Interviewer: This site on a GGDEF domain-containing protein from Aliarcobacter mixes greasy side chains, charged groups and backbone that needs hydrogen-bond partners. How does an 81-residue minibinder satisfy them all?

The target is: MDYFKKVNDNFGHQIGDEVLIESAQVLSKNIRNVDILGRWGGEEFLVICPETKIEDAIKVASHINAAIKLHKFTTYPNTVTISLGVATFSKHIKNVDDIILNADKALYQAKEEGRDKVIAFYE

The starting binder is: DPSFDVFILLVEPVFTDRDPDELLPPSEYRRARTTPDGDHAAESTISRDDTADTIVLTFTLRFADGSRSTFELTLPNPFLN

The predicted pose of the binder on its target:
């Protein structure tokens, strides 16, 4: 189901864009000072956790998942959740596109399993 | 001594028409895949160069076997419309 398109169709494109901006603000307040937040594509974000153990990366992911779900958005009357795919580098990954592909596979699985969850691939 | 890696979280917001009072508890789901010994980064450095519209990151990774890799990633500023 295309939830973002439904929001834009029902509430106008400005509200969808404002939810994304507000989501970025919530994410930036709920990641660590060393973590880096960037935009990825039109509707996705990328959070980079440097020098992090898997357990701590999952804690960051779970924390921002909870923060978005509990946030009262100013322009959207219902709940926003996030789904997250988590991946890491290894010496067998030869470019950044491969790690992002692994994170995207994990994200796709989170969406197939009901959304509002974190899936981690750390190969 | 645990290895430290660089993790990337790809995040997608999902709009739901659920009632705010039906909030789901935070969920955590892990599907662990074991990286072979020596495949994780033993050390990482990230340098950052910002412009008005983009964030440019350079990753330098050193693995336990002494090999090194360098990557560059350019991200749009998350607060731009």
């Amino acid at each position: 189901m295309d939830y973002f398109k439904k929001v834009n169709d029902n509430f106008g494109h400005q509200i969808g864009d404002e939810v994304l901006i507000e989501s970025a603000q919530v994410l930036s307040k709920n990641i660590r000072n060393v973590d880096i937040l960037g935009r990825w594509g039109g509707e996705e974000f990328l959070v980079i956790c440097p020098e992090t153990k898997i357990e701590d990366a999952i804690k960051v992911a779970s924390h921002i998942n909870a923060a978005i779900k509990l946030h009262k958005f100013t322009t959207y009357p219902n709940t926003v959740t996030i789904s997250l795919g988590v991946a890491t580098f290894s010496k067998h990954i030869k470019n950044v596109d491969d790690i992002i592909l692994n994170a995207d596979k994990a994200l796709y699985q989170a969406k197939e399993e009901g959304r509002d969850k974190v899936i981690a691939f750390y190969e | 001594d645990p290895s430290f890696d660089v993790f990337i979280l790809l995040v997608e917001p999902v709009f739901t028409d659920r009632d705010p009072d039906e909030l789901l508890p935070p969920s955590e789901y892990r599907r662990a895949r074991t990286t072979p010994d020596g495949d994780h980064a033993a050390e990482s450095t990230i340098s950052r160069d910002d412009t008005a519209d983009t964030i440019v990151l350079t990753f330098t990774l050193r693995f336990a076997d002494g090999s090194r890799s360098t990557f560059e990633l350019t991200l749009p500023n998350p607060f731009l419309n």

Designer: It begins by pairing its first strand with target backbone, while its loops and other strands add side-chain contacts. Every structure and binding outcome here is computed, with no measurement behind it.

Interviewer: Is a binder with tyrosine in place of both Asp5 and Phe79 better, worse or the same?

Designer: Predicted to be worse. Asp5 makes backbone bonds with target Glu51 and Thr52, and Phe79 rests on target Ala24 and Gln25. The variant cannot be placed reliably, so the cause is unclear.

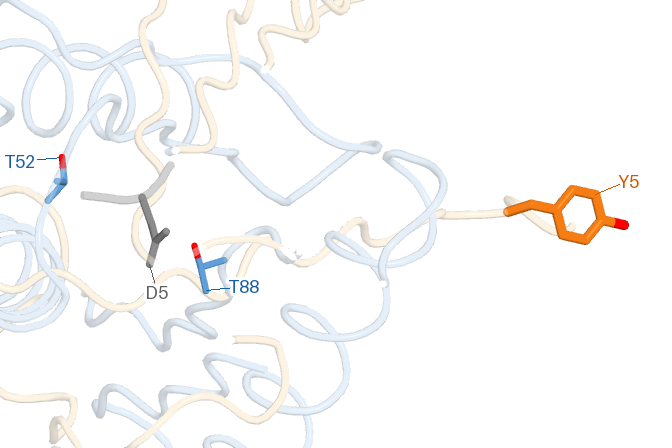
Tyrosine in place of Asp5, overlaid on the earlier pose near target Thr52 and Thr88, with the old side chain gray, the new orange and the target blue. Throughout, dashed lines are the polar contacts of just the one model drawn; a bond that most other predictions lack is treated as absent in the text.

Interviewer: Could leucine in place of Val6 and tryptophan in place of Ile8 boost binding?

Designer: No, predicted binding falls. Val6 touches target Phe89, and Ile8, in the first strand, meets target Ile99. Tryptophan may be too bulky there, but the new arrangement is uncertain.

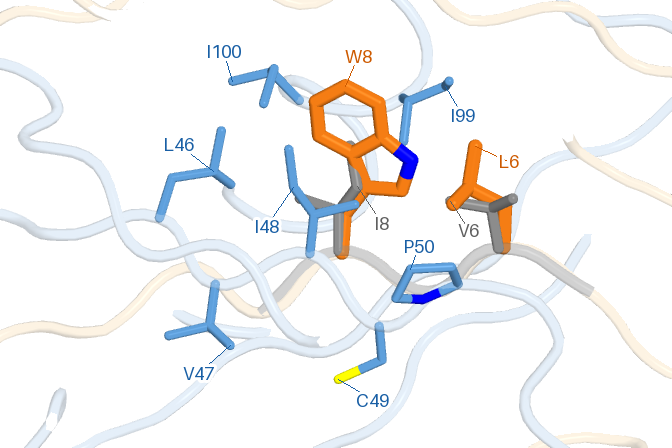
Leucine in place of Val6 and tryptophan in place of Ile8, with target Ile48, Ile99 and Ile100.

Interviewer: Do tyrosine in place of Phe63 and aspartate in place of Glu72 weaken or strengthen binding?

Designer: They weaken it, in the prediction. Phe63 lies against target Ser90 and Lys91, while Glu72 only grazes target Val96. No dependable structure emerges to show why.

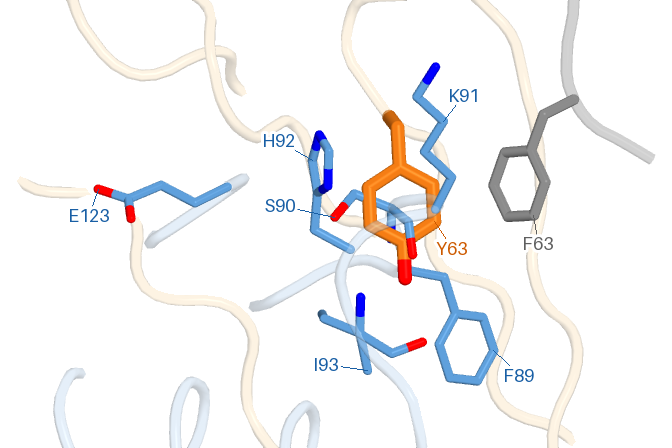
Tyrosine in place of Phe63, overlaid on the earlier pose near target Ser90 and Lys91.

Interviewer: How does proline in place of Phe4, with aspartate in place of Val14, compare?

Designer: Better, as predicted, and this becomes the running best. Pro4 gives up most of the old ring's contact with target Glu51 and Lys53. Where the loop's Val14 simply leaned on target Tyr3 and Arg115, Asp14 forms a salt bridge with that arginine and hydrogen bonds with target Thr81 and Ser83. This polar patch plausibly prefers a carboxylate, though the edits are not separated.

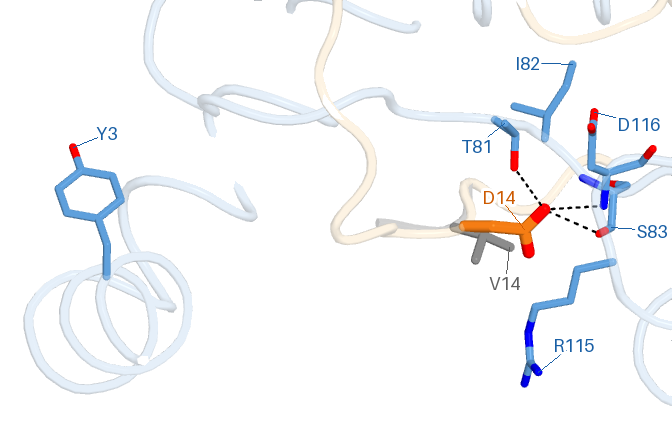
Aspartate in place of Val14, with target Thr81, Ser83 and Arg115.

Interviewer: Could lysine in place of Leu9 and phenylalanine in place of Arg30 help?

Designer: No, predicted binding drops sharply, with no trustworthy pose. Arg30 makes little contact, but Leu9 sits among target Val47, Ala61, Leu84 and Val86. Burying a charge there is probably costly.

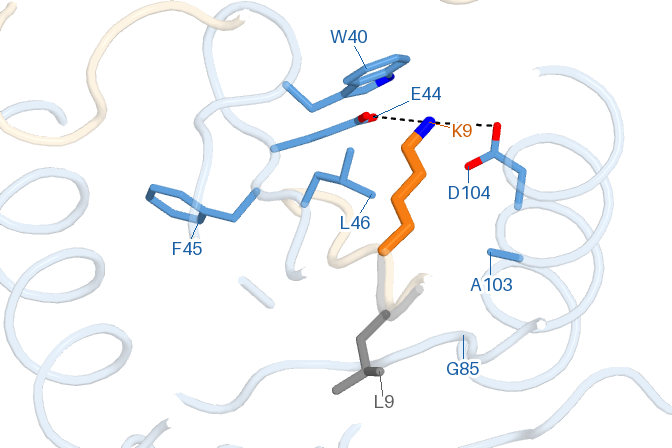
Lysine in place of Leu9, with target Trp40, Glu44 and Asp104.

Interviewer: Do tyrosine in place of Asp17 and lysine in place of Ser27 weaken or strengthen binding?

Designer: They are predicted to weaken it greatly. Asp17 only brushes target Asn78, whereas Ser27 hydrogen-bonds to target Lys69 and Asp116. One lysine might repel the other, but the variant's placement is unresolved.

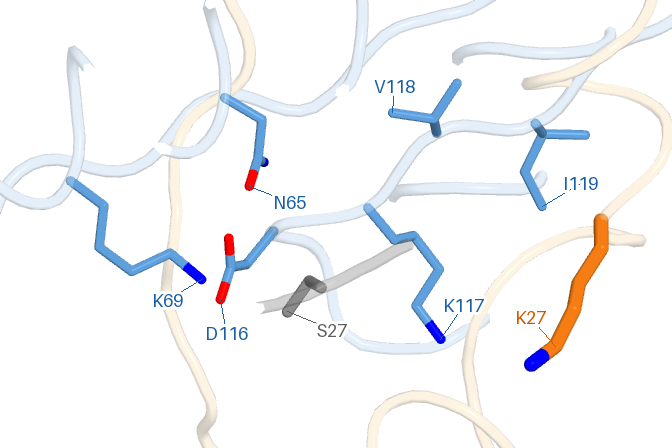
Lysine in place of Ser27, overlaid on the earlier pose near target Lys69 and Asp116.

Interviewer: Is tryptophan in place of Phe59, with phenylalanine in place of Leu80, better, worse or the same?

Designer: Worse, by prediction. In the third strand, Trp59 keeps target Ile48 but trades target Phe89 for Val96, and Phe80 finds no lasting partner. Binder Ser27 and Asp39 lose hydrogen bonds, so the larger rings may shift the fit.

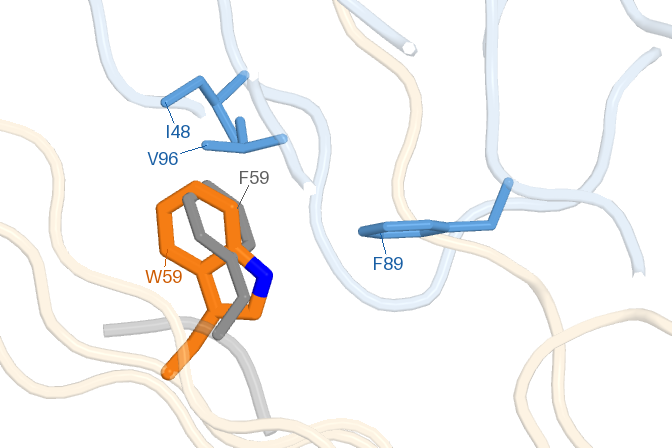
Tryptophan in place of Phe59, with target Ile48, Phe89 and Val96.

Interviewer: Could isoleucine in place of Phe7 and phenylalanine in place of Glu28 boost binding?

Designer: No, a large loss is expected. Glu28 has no stable contact, but Phe7 nestles among target residues including Ile54, Ala57 and Val86. Isoleucine may fill that space poorly, although no reliable structure confirms it.

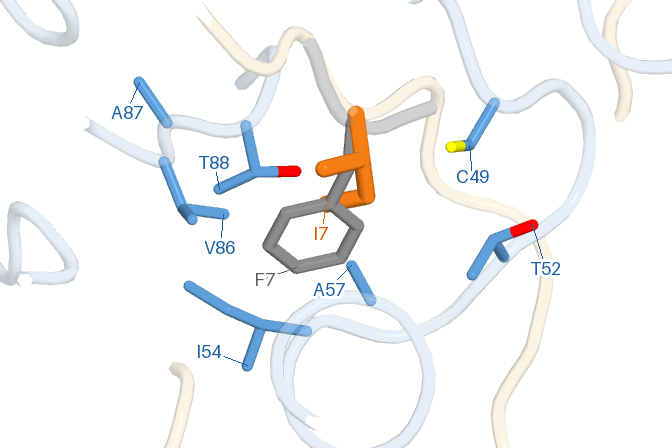
Isoleucine in place of Phe7, with target Ile54, Ala57 and Val86.

Interviewer: Does tyrosine in place of both Phe15 and Phe59 weaken or strengthen binding?

Designer: It greatly weakens predicted binding and leaves the pose uncertain. Phe15 touches target Val19 and Tyr76, and Phe59 touches target Ile48 and Phe89. Added hydroxyls may lack partners in such greasy surroundings.

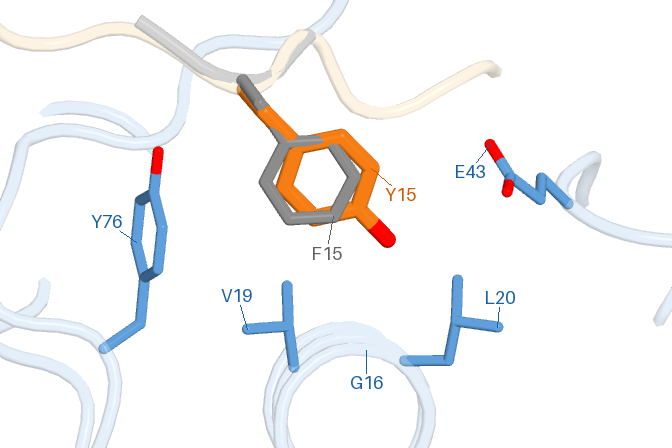
Tyrosine in place of Phe15, with target Val19, Leu20 and Tyr76.

Interviewer: How does aspartate in place of Ser44, with asparagine in place of Ile46, compare with the running best?

Designer: It is predicted to be far worse. In the second strand, Ser44 skims target Glu51 and Ile46 covers target Pro50. Charge repulsion or lost nonpolar contact could contribute, but the new contacts are unknown.

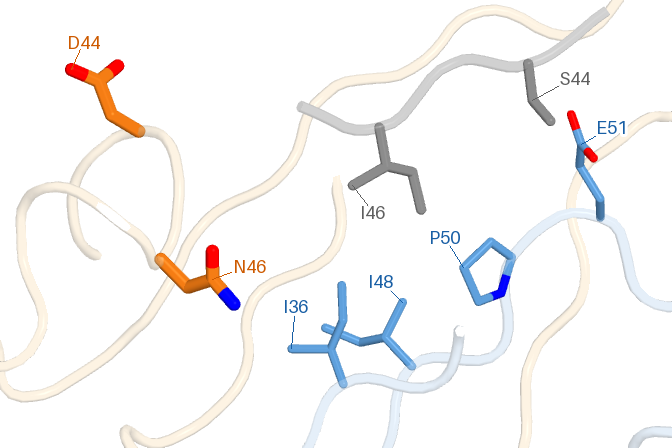
Aspartate in place of Ser44 and asparagine in place of Ile46, overlaid on the earlier pose near target Pro50 and Glu51.

Interviewer: Could glutamine in place of Asp5 and lysine in place of Leu10 help?

Designer: Yes, predicted binding improves, and both edits carry forward. Gln5 keeps the same backbone bonds. Lys10 retains most of leucine's packing, including target Leu46 and Leu107, and adds salt bridges to target Glu44 and Asp104. A greasy stem with a positive tip seems to suit this spot, though Gln5 may contribute.

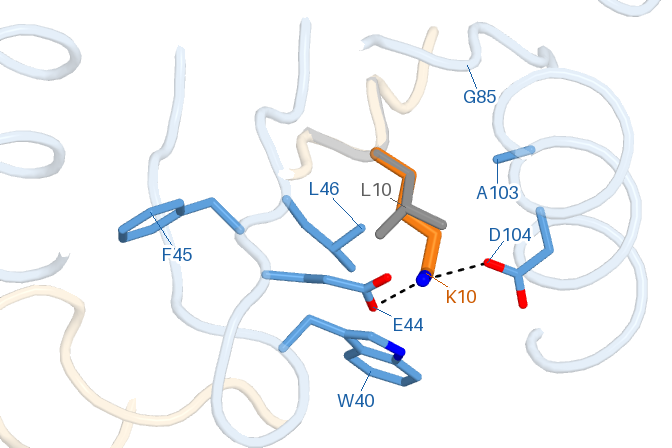
Lysine in place of Leu10, with target Glu44, Leu46 and Asp104.

Interviewer: Does leucine in place of both Phe15 and Thr16 weaken or strengthen binding?

Designer: It weakens modelled binding. Leu15 no longer reaches target Val19, and Leu16 loses threonine's backbone bonds to target Tyr76 and Thr79. Binder Asp14 also loses its salt bridge, suggesting that the loop shifts.

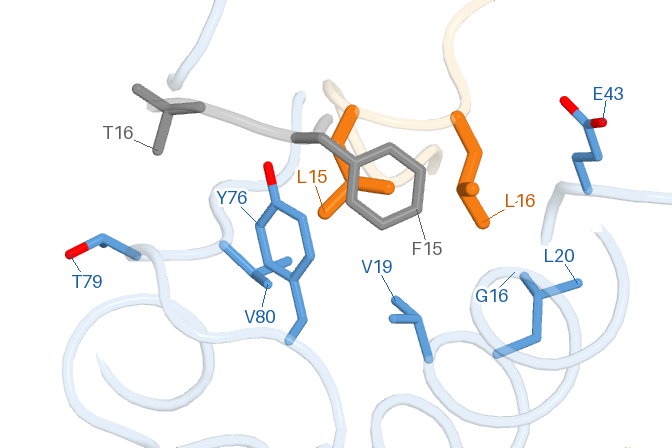
Leucine in place of Phe15 and Thr16, with target Val19, Tyr76 and Thr79.

Interviewer: Is methionine in place of Ala41, with tyrosine in place of Leu73, better, worse or the same?

Designer: Far worse, as computed. Ala41 hardly meets target Phe89, while Leu73, in the fourth strand, presses on target Trp40 and Val96. Either larger residue could crowd the interface, but there is no convincing pose to check.

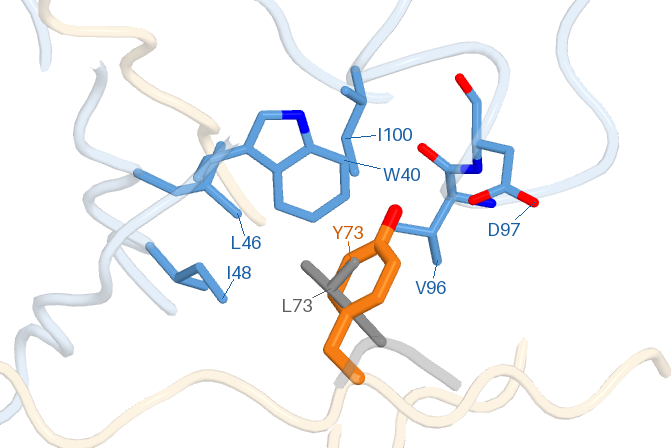
Tyrosine in place of Leu73, with target Trp40, Val96 and Ile100.

Interviewer: Could isoleucine in place of Leu23 and leucine in place of Phe63 boost binding?

Designer: No, predicted binding falls steeply. Ile23 lets go of target Lys69 and Thr79, and Leu63 of target Ser90 and Lys91. Binder Asp39 and Asp65 also lose contacts around target Lys91, so the ring may support that whole patch.

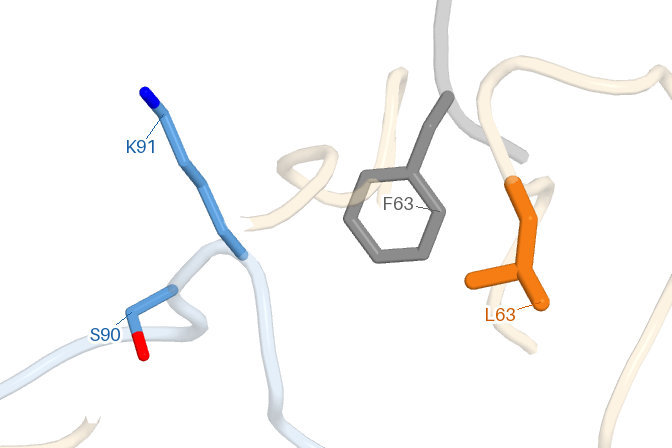
Leucine in place of Phe63, with target Ser90 and Lys91.

Interviewer: Do serine in place of Glu12 and glutamate in place of Pro76 weaken or strengthen binding?

Designer: They strengthen predicted binding, giving a new running best. Glu12 forms a salt bridge with target Lys111 but sits near the like charge of target Glu44. Ser12 hydrogen-bonds to that lysine without the repulsion, a plausible but unproven source of the gain. Glu76 keeps proline's contacts with target Arg39.

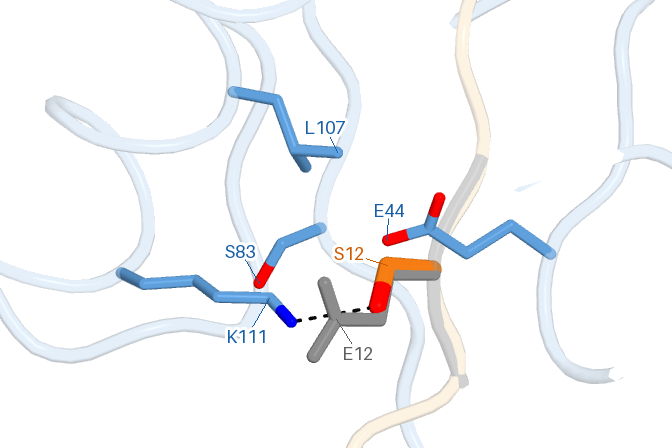
Serine in place of Glu12, with target Glu44 and Lys111.

Interviewer: How does leucine in place of Pro13, with alanine in place of Leu23, compare?

Designer: About the same in the prediction, so neither is kept. Leu13 turns glancing contacts into packing and a backbone bond with target Glu43, but binder Ile8 and Ser12 lose contacts, perhaps offsetting that. Binder position 23 has no steady partner before or after.

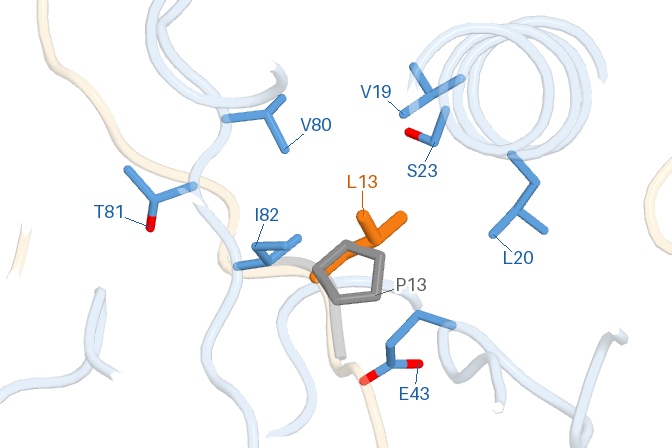
Leucine in place of Pro13, with target Ser23, Glu43 and Val80.

Interviewer: Which design is best overall?

Designer: The one carrying Pro4, Gln5, Lys10, Ser12, Asp14 and Glu76. It is predicted to bind far better than the start, with a confidently modelled interface.

Its sequence is: DPSPQVFILKVSPDFTDRDPDELLPPSEYRRARTTPDGDHAAESTISRDDTADTIVLTFTLRFADGSRSTFELTLENPFLN

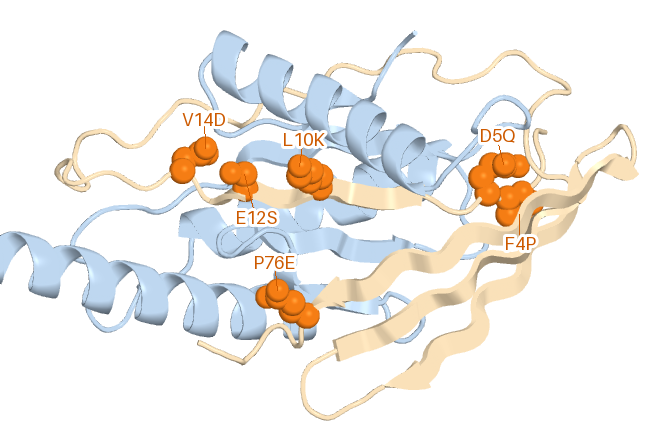
The whole final complex, with the target pale blue, the binder pale orange and side chains that differ from the start as orange spheres.

Interviewer: What does this target want from a binder?

Designer: The predictions favor a backbone-paired first strand with aromatic Phe7 and aliphatic Ile8, Leu9 and Val11. They favor polar groups matched to their neighbours: lysine at binder position 10 between target Glu44 and Asp104, neutral serine at 12, and aspartate at 14 beside target Thr81 and Ser83. Around that strand, they favor keeping binder Phe15, Phe59 and Phe63 as plain rings, Ile46 and Leu73 aliphatic, and Ser27 small and polar.

Because the edits come in pairs, each preference is an inference. Together they argue against charge at binder position 9, extra bulk at 8, 59 or 73, and hydroxyls or smaller substitutes where those phenylalanines meet the target.